# Changing a nanobody against a HigA family antidote protein

The target is a bacterial addiction module antidote protein of the HigA family.

Target sequence: MIRVPTHREPTHPGEMLLEEFLQPMDITQRELAAAIHVPYQRINELVNKKRGVTPSTALRLARFFGVSADFWLNLQMRWDLFKAE

Starting nanobody sequence: EVQLVESGGGLVQPGGSLRLSCAASGRPISDLNMAWYRQAPGKGRELVAGIYGDGWTKYADSVKGRFTISRDNAKNTLYLQMNSLRPEDTAVYYCVAYVPIVDPYNPFKPTLIDYWGQGTLVTVSS

Backbone model:
Amino acid sequence: MIRVPTHREPTHPGEMLLEEFLQPMDITQRELAAAIHVPYQRINELVNKKRGVTPSTALRLARFFGVSADFWLNLQMRWDLFKAE
Amino acid sequence: EVQLVESGGGLVQPGGSLRLSCAASGRPISDLNMAWYRQAPGKGRELVAGIYGDGWTKYADSVKGRFTISRDNAKNTLYLQMNSLRPEDTAVYYCVAYVPIVDPYNPFKPTLIDYWGQGTLVTVSS
Repeated sequence: MIRVPTHREPTHPGEMLLEEFLQPMDITQRELAAAIHVPYQRINELVNKKRGVTPSTALRLARFFGVSADFWLNLQMRWDLFKAE
Repeated sequence: EVQLVESGGGLVQPGGSLRLSCAASGRPISDLNMAWYRQAPGKGRELVAGIYGDGWTKYADSVKGRFTISRDNAKNTLYLQMNSLRPEDTAVYYCVAYVPIVDPYNPFKPTLIDYWGQGTLVTVSS
């Protein structure tokens, strides 16, 4: 029996933020950080996959982009689960 | 889905003013990120101004201090007030709204759908 792989690397929340939100809207990382009142380094580390999204950051992103905090947190949970395997 | 209709373009002398309007239908604009882009002849589209979240705004450097983006949620309309117009501002101006759509086949990778109006021509000339 040939086993078909069922695992794919999920999209990191930072990759989602950069590629599907910031780039299409022409918003820089520094502009976003200022707009949601977080340090620039936090956004930069998130985008570079050096940091995960926390509930606090998820709420701020949700308010700014109009996508629920659950969306961001579910991405983080799937990433964490994948990395733990 | 969202429909956007721009109006208010026209011919104006350098130093003049125009107010562009973008009437939205399909959903309230109060929960949408929206922007104005422009495209001059022979050039690509460029961001002019955007309004995001609960009212955060940004402007292209070339229009800061001269243009103001605003919205009237009761009229479901986005505005661009353009003052001190220059020949370089001549372009077709487009209204855009961004709607996050969750793909049912990939619920963890939403697609950001941008809805565009047809554009309104602004000509700044003597």

Every structure and every effect on binding described here comes from computation, not from an experiment.

## Design 1: Phe108Ile

What happens when isoleucine replaces Phe108 in the binder's CDR3 loop?

Prediction: Binding is predicted to stay about the same. Phenylalanine lies against the target's Asn74, Leu75 and Arg78, whereas the smaller isoleucine keeps only Arg78. This suggests that the ring's wider reach along the helix adds little. The starting design remains the running best.

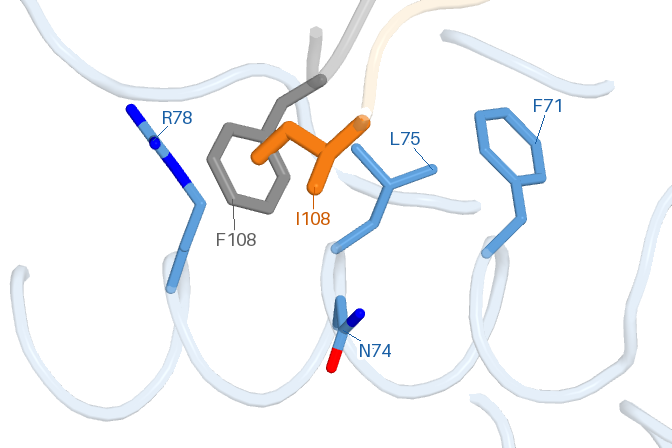
Phe108Ile, with the old side chain in gray, the new one in orange, and target residues Phe71, Asn74, Leu75 and Arg78 in blue. Dashes in these pictures mark polar contacts in a single prediction; the description keeps to bonds found in a majority of the models.

## Design 2: Asp114Gln

How does the binder fare with neutral glutamine in place of Asp114 in CDR3?

Prediction: Predicted affinity increases. Aspartate has no consistent contact with the target, and glutamine only grazes the target's Pro24. So light a touch hardly explains the gain, though removing a negative charge near the interface may contribute. Asp114Gln is carried forward in the new running best.

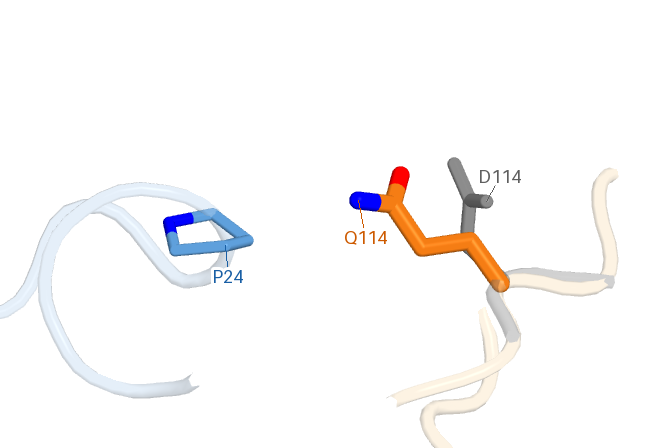
Asp114Gln beside the target's Pro24.

## Design 3: Asn33Asp

What follows when Asn33 in the binder's CDR1 becomes aspartate?

Prediction: The change is predicted to impair binding severely. Asparagine forms a hydrogen bond with the backbone of the target's Phe64, while the variant cannot be placed reliably on the target. Aspartate has a similar shape but carries a charge and lacks the amide hydrogen bond donor, either of which could account for the loss. Asn33 stays.

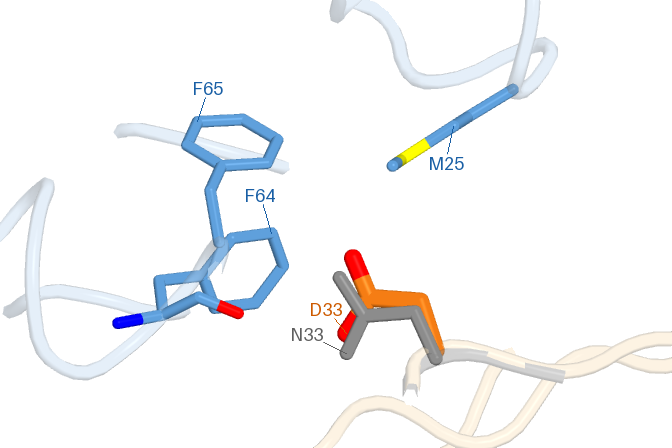
Asn33Asp overlaid on the earlier design's pose, with target residues Met25, Phe64 and Phe65.

## Design 4: Asp54Glu

Does lengthening the binder's Asp54, in CDR2, to glutamate make a difference?

Prediction: Predicted affinity is essentially unchanged. Asp54 pairs with the target's Arg63 in the starting model but has no stable contact in the running best. Glutamate reaches Arg63 to form a salt bridge, while the binder's Tyr37 loses its packing against the target's Asp26. Surface salt bridges compete with water, which may limit the benefit. The change is not kept.

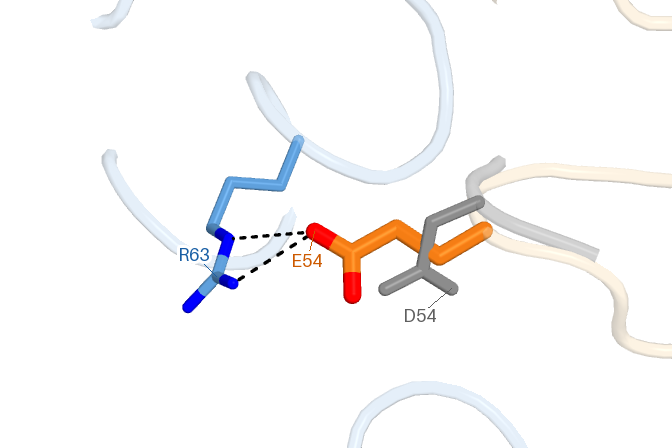
Asp54Glu and the target's Arg63.

## Design 5: Tyr52Val

What is the effect of exchanging Tyr52 in the binder's CDR2 for valine?

Prediction: Valine is predicted to diminish binding. Tyrosine rests on the target's Met25, Ile27 and Phe64, whereas valine meets Phe64 and Phe65. Nearby contacts rearrange too, and the hydrogen bond from the binder's Asn33 moves from the target's Phe64 backbone to that of Phe65. A short, branched side chain probably cannot span this nonpolar patch as a ring does. The running best keeps Tyr52.

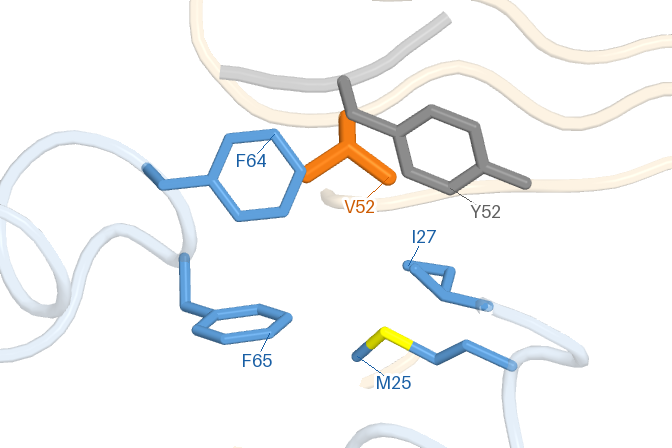
Tyr52Val among target residues Met25, Ile27, Phe64 and Phe65.

## Design 6: Gly53Trp

What if tryptophan takes the place of Gly53 in the binder's CDR2?

Prediction: Predicted affinity decreases sharply. Glycine only brushes the target's Arg63 and Phe64. Tryptophan presses against the target's Arg63, Phe65 and Gly66, but the binder's Asn33 loses its hydrogen bond to the target backbone. The very large ring may push the binder out of its preferred position, at a cost the added contact does not repay. Gly53 stays.

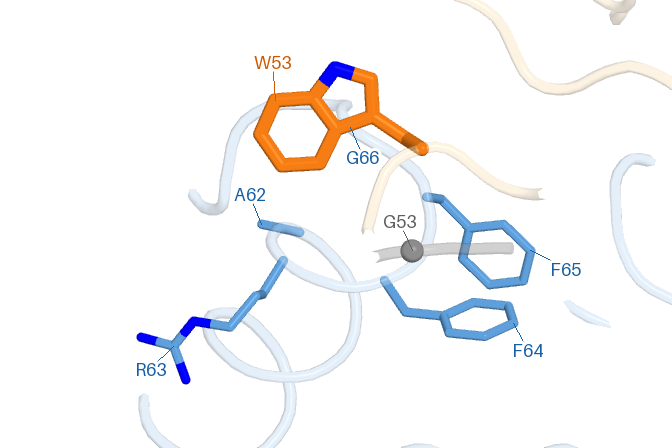
Gly53Trp with the target stretch from Ala62 to Gly66.

## Design 7: Tyr52His

How does histidine compare with tyrosine at binder position 52?

Prediction: The two are predicted to bind about equally well. Histidine covers the same target residues: Met25, Ile27 and Phe64. The binder's Asn33 switches its hydrogen bond to the backbone of the target's Phe65, and the binder's Gly53 gains a backbone hydrogen bond with the target's Phe64. A smaller flat ring appears sufficient for this patch. The running best is unchanged.

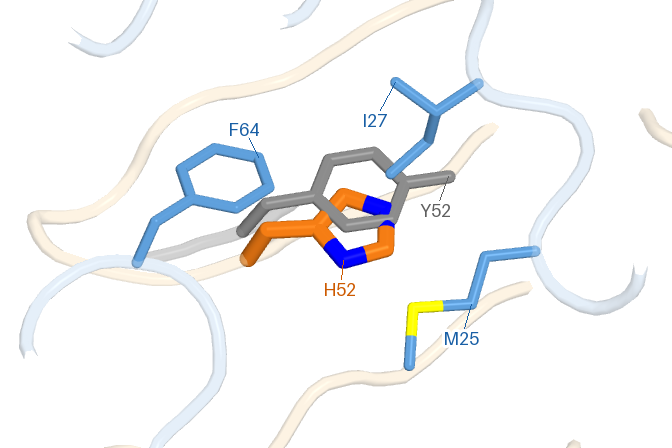
Tyr52His next to the target's Met25, Ile27 and Phe64.

## Design 8: Leu112Ile

Does it matter if Leu112 in the binder's CDR3 becomes its isomer, isoleucine?

Prediction: Predicted affinity holds roughly steady. Leucine sits against the target's Met25, and isoleucine meets the target's Phe21 instead. Moving the branch point seems to trade one nonpolar contact for another of similar value. Leu112 is retained.

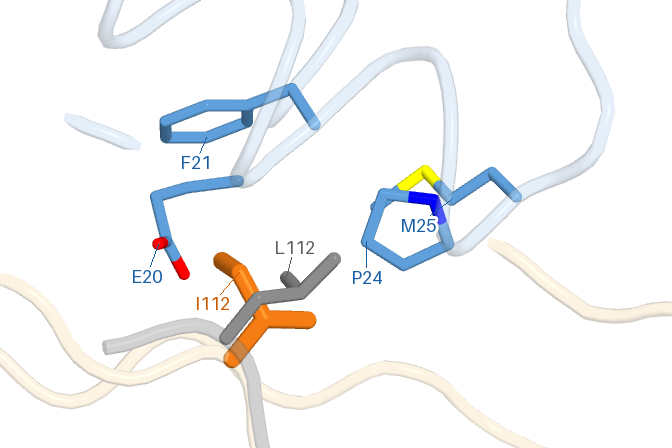
Leu112Ile with target residues Glu20, Phe21, Pro24 and Met25.

## Design 9: Tyr52Glu

What does glutamate do in place of the binder's Tyr52?

Prediction: It is predicted to diminish binding greatly. Tyrosine covers the target's Met25, Ile27 and Phe64, but with glutamate the modelled complex is too uncertain for contacts to be read. A likely reason is that a carboxylate gives up favorable interactions with water on entering a nonpolar patch and gets little back. The change is discarded.

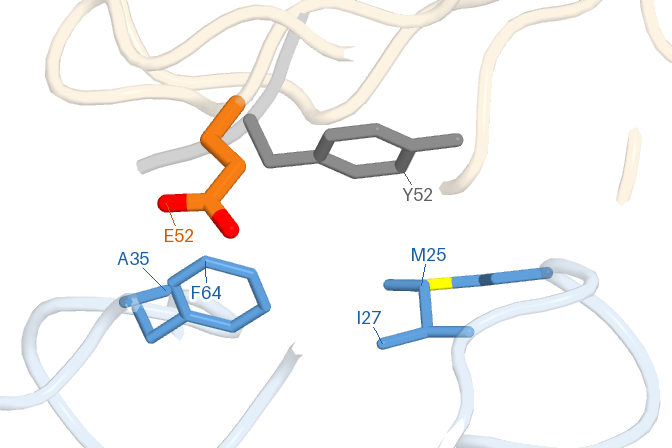
Tyr52Glu superimposed on the earlier design's pose, with the target's Met25, Ile27, Ala35 and Phe64.

## Design 10: Pro100Lys

How does the binder respond when Pro100 in CDR3 becomes lysine?

Prediction: Predicted affinity decreases. Both residues contact the target's Val67, so the differences lie elsewhere. The binder's Asn33 loses its hydrogen bond to the target's Phe64, and the binder's Tyr37 loses packing with the target's Asp26, although CDR2 picks up contacts with the target's Arg63 and Phe64. Proline may help shape the loop, or a charge may sit poorly beside valine. Pro100 stays.

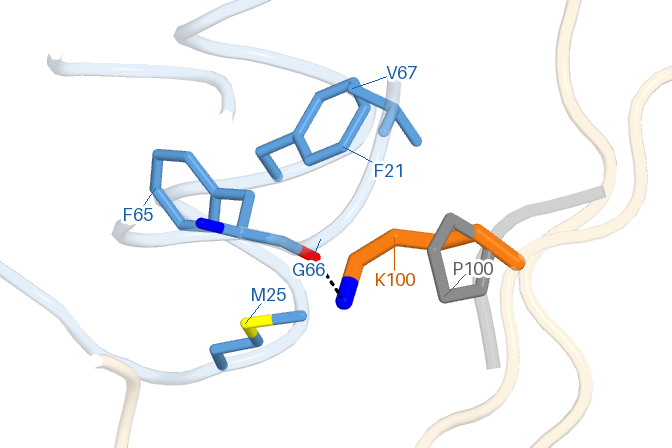
Pro100Lys near target residues Phe21, Met25, Phe65, Gly66 and Val67.

## Design 11: Pro110Val

What happens when valine replaces Pro110 in the binder's CDR3?

Prediction: Valine is predicted to boost binding substantially. Proline contacts the target's Met16 and Phe71. Valine keeps these and extends to the target's Glu20 and Phe21, and the binder's Pro100 now meets that same Phe21. A compact nonpolar side chain suits this largely hydrophobic surface, but the gain could also come from releasing proline's constraint on the backbone. Pro110Val joins Asp114Gln in the running best.

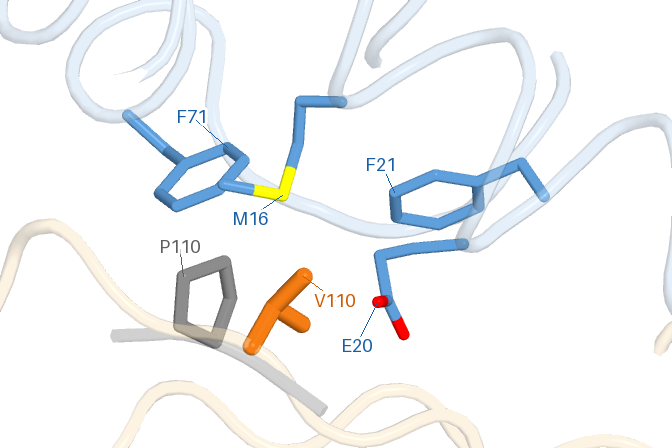
Pro110Val with the target's Met16, Glu20, Phe21 and Phe71.

## Design 12: Val110Ala

What is the effect of trimming the binder's new Val110 to alanine?

Prediction: Little change in affinity is predicted. Of valine's target partners, Met16, Glu20, Phe21 and Phe71, alanine retains only Phe71, while the binder's Leu112 takes up contact with the target's Phe21. The earlier gain may therefore owe more to replacing proline than to valine's extra packing. The running best keeps Val110.

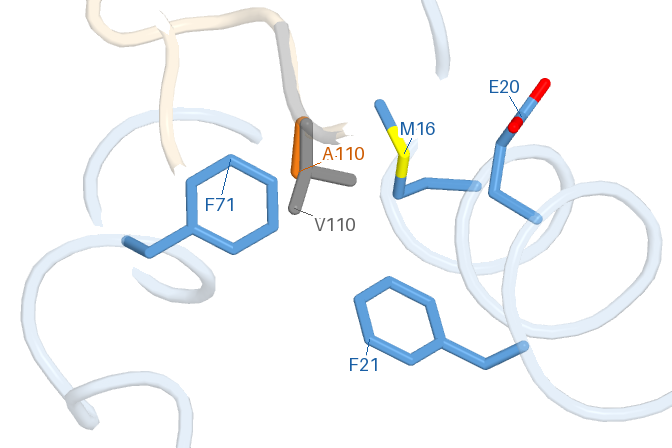
Val110Ala beside target residues Met16, Glu20, Phe21 and Phe71.

## Design 13: Val110Lys

How does lysine compare with valine at binder position 110?

Prediction: Lysine is predicted to impair binding. Where valine nestles against the target's Met16, Glu20, Phe21 and Phe71, lysine merely skims Met16 and Phe71. The binder's Pro100 also loses the target's Phe21, and the binder's Phe108 loses the target's Leu75 and Arg78. A long, charged side chain seems to loosen CDR3, and new contacts between the binder's Tyr52 and the target's Met25 do not compensate. Valine stays.

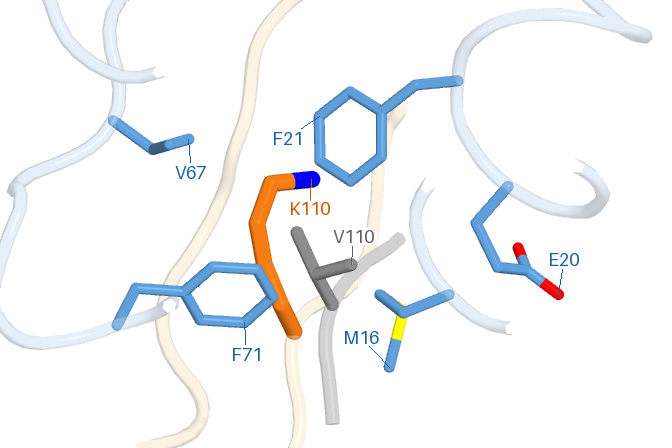
Val110Lys among the target's Met16, Glu20, Phe21, Val67 and Phe71.

## Design 14: Tyr52Phe

What follows from removing the hydroxyl of the binder's Tyr52 to give phenylalanine?

Prediction: Predicted affinity remains about level. In the running best, tyrosine lies on the target's Ile27 and Phe64, and phenylalanine touches these along with Met25. Taken with the histidine, valine and glutamate designs, this points to the aromatic ring as the useful feature and the hydroxyl as dispensable. Tyr52 is retained.

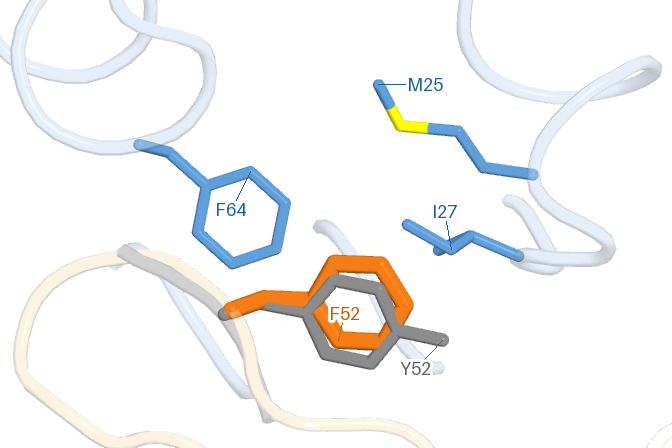
Tyr52Phe with target residues Met25, Ile27 and Phe64.

## Design 15: Tyr98Phe

What does the same exchange for phenylalanine do at Tyr98 in the binder's CDR3?

Prediction: No appreciable effect on binding is predicted. Either ring rests against the target's Met25. Methionine's flexible, sulfur-containing side chain generally fits well against aromatic rings, and the hydroxyl appears to add little here. The change is not carried forward.

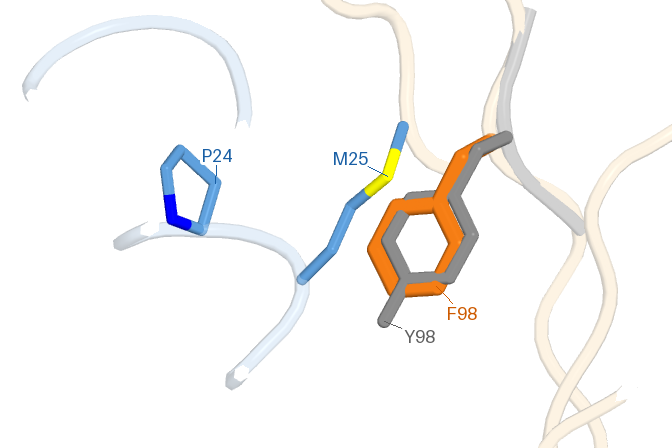
Tyr98Phe alongside the target's Pro24 and Met25.

## Design 16: Leu112Arg

How does the binder fare with arginine in place of Leu112 in CDR3?

Prediction: Predicted affinity decreases. Leucine makes nonpolar contact with the target's Pro24 and Met25. Arginine keeps Pro24 and forms both a salt bridge and a backbone hydrogen bond with the target's Glu20, but gives up Met25. The new polar interactions apparently do not repay the lost hydrophobic contact and the cost of drawing charged groups out of water. Leu112 stays.

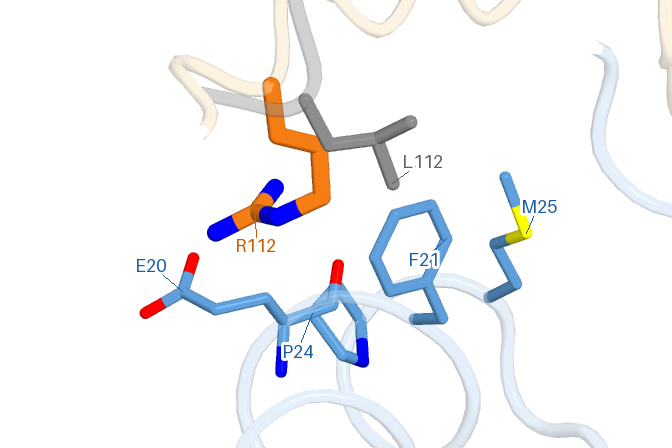
Leu112Arg near target residues Glu20, Phe21, Pro24 and Met25.

## Design 17: Phe108Tyr

Does adding a hydroxyl to the binder's Phe108, making it tyrosine, have an effect?

Prediction: Binding is predicted to be much the same. Both rings lie along the target's Asn74, Leu75 and Arg78, and the hydroxyl finds no new hydrogen bond with the target. Given that isoleucine is also tolerated, this partly polar surface seems undemanding about the exact side chain. The running best keeps Phe108.

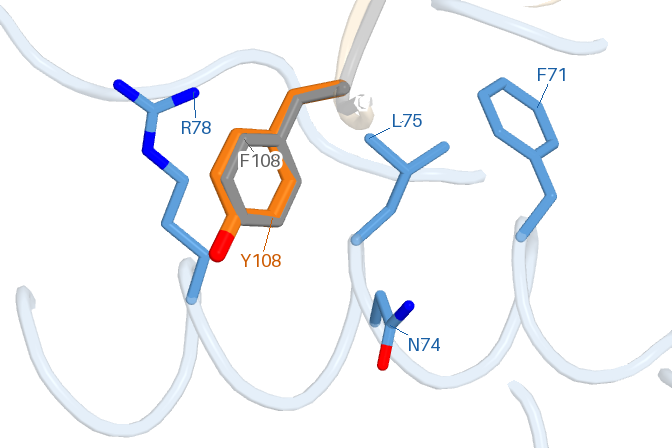
Phe108Tyr with the target's Phe71, Asn74, Leu75 and Arg78.

## Design 18: Gly53Leu

What if Gly53 in the binder's CDR2 becomes leucine?

Prediction: Predicted affinity hardly moves. Glycine lightly touches the target's Arg63 and Phe64, and leucine extends this glancing contact to Phe65 and Gly66. The binder's Asn33 and Tyr52 also gain contact with the target's Met25. Unlike tryptophan, leucine leaves the Asn33 hydrogen bond intact, perhaps because it is smaller and more adaptable. Gly53 is retained.

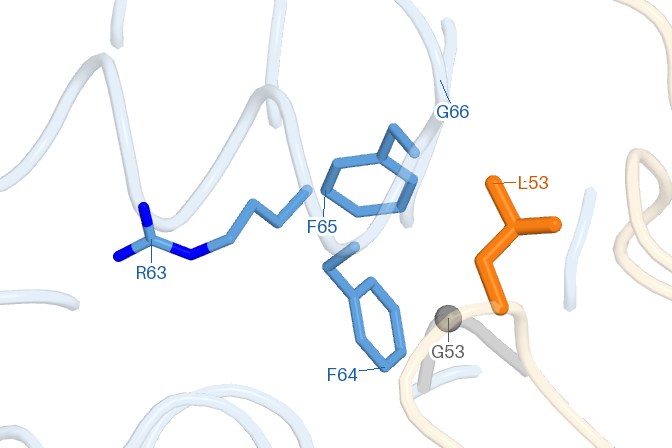
Gly53Leu beside target residues Arg63, Phe64, Phe65 and Gly66.

## Design 19: Pro107Ile

What happens when isoleucine replaces Pro107 in the binder's CDR3?

Prediction: The change is predicted to leave binding about where it is. Proline only grazes the target's Phe71, while isoleucine settles against the target's Asn74. Elsewhere, the binder's framework residue Leu47 loses contact with the target's Asp26. These shifts may offset each other, or neither may matter much. The running best is unchanged.

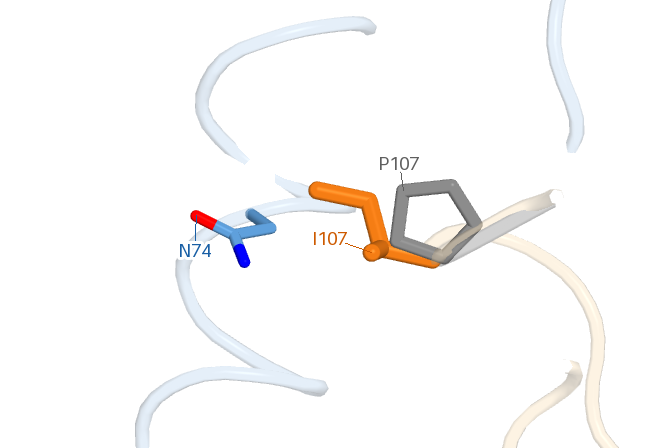
Pro107Ile and the target's Asn74.

## The overall best: Asp114Gln with Pro110Val

The best design carries Asp114Gln and Pro110Val. Its predicted affinity is far higher than that of the starting nanobody, and its interface is modelled with confidence.

Final sequence: EVQLVESGGGLVQPGGSLRLSCAASGRPISDLNMAWYRQAPGKGRELVAGIYGDGWTKYADSVKGRFTISRDNAKNTLYLQMNSLRPEDTAVYYCVAYVPIVDPYNPFKVTLIQYWGQGTLVTVSS

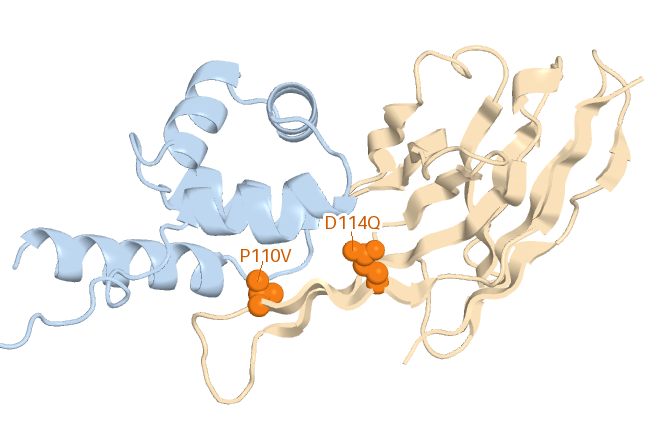
The whole final complex, with the target in pale blue, the binder in pale orange, and the side chains from Pro110Val and Asp114Gln as orange spheres.

## What this target wants from a binder

The predictions favor nonpolar CDR3 side chains over the target's Met16, Phe21, Pro24, Met25, Val67 and Phe71. Binder position 110 does best with a small nonpolar residue other than proline, either valine or alanine. Position 112 suits leucine or isoleucine, position 98 accepts tyrosine or phenylalanine, and position 100 prefers proline to lysine. Position 108 takes phenylalanine, tyrosine or isoleucine about equally. At position 114, glutamine is favored over aspartate, for reasons the contacts leave unclear.

Outside CDR3, the predictions favor an aromatic ring at binder position 52, over the target's Ile27 and Phe64, and asparagine at binder position 33 for its hydrogen bond to the target backbone. The binder's Tyr37, Leu47, Trp56 and Lys58 complete the modelled interface around the target's Asp26, Glu31, Ala35 and Phe64, but their preferences are untested.

The changes to avoid, according to the predictions, are aspartate at binder position 33, glutamate or valine at 52, tryptophan at 53, lysine at 100 or 110, and arginine at 112. Most of these bring a charge to a largely nonpolar surface, and even a new salt bridge is no guarantee of higher predicted affinity.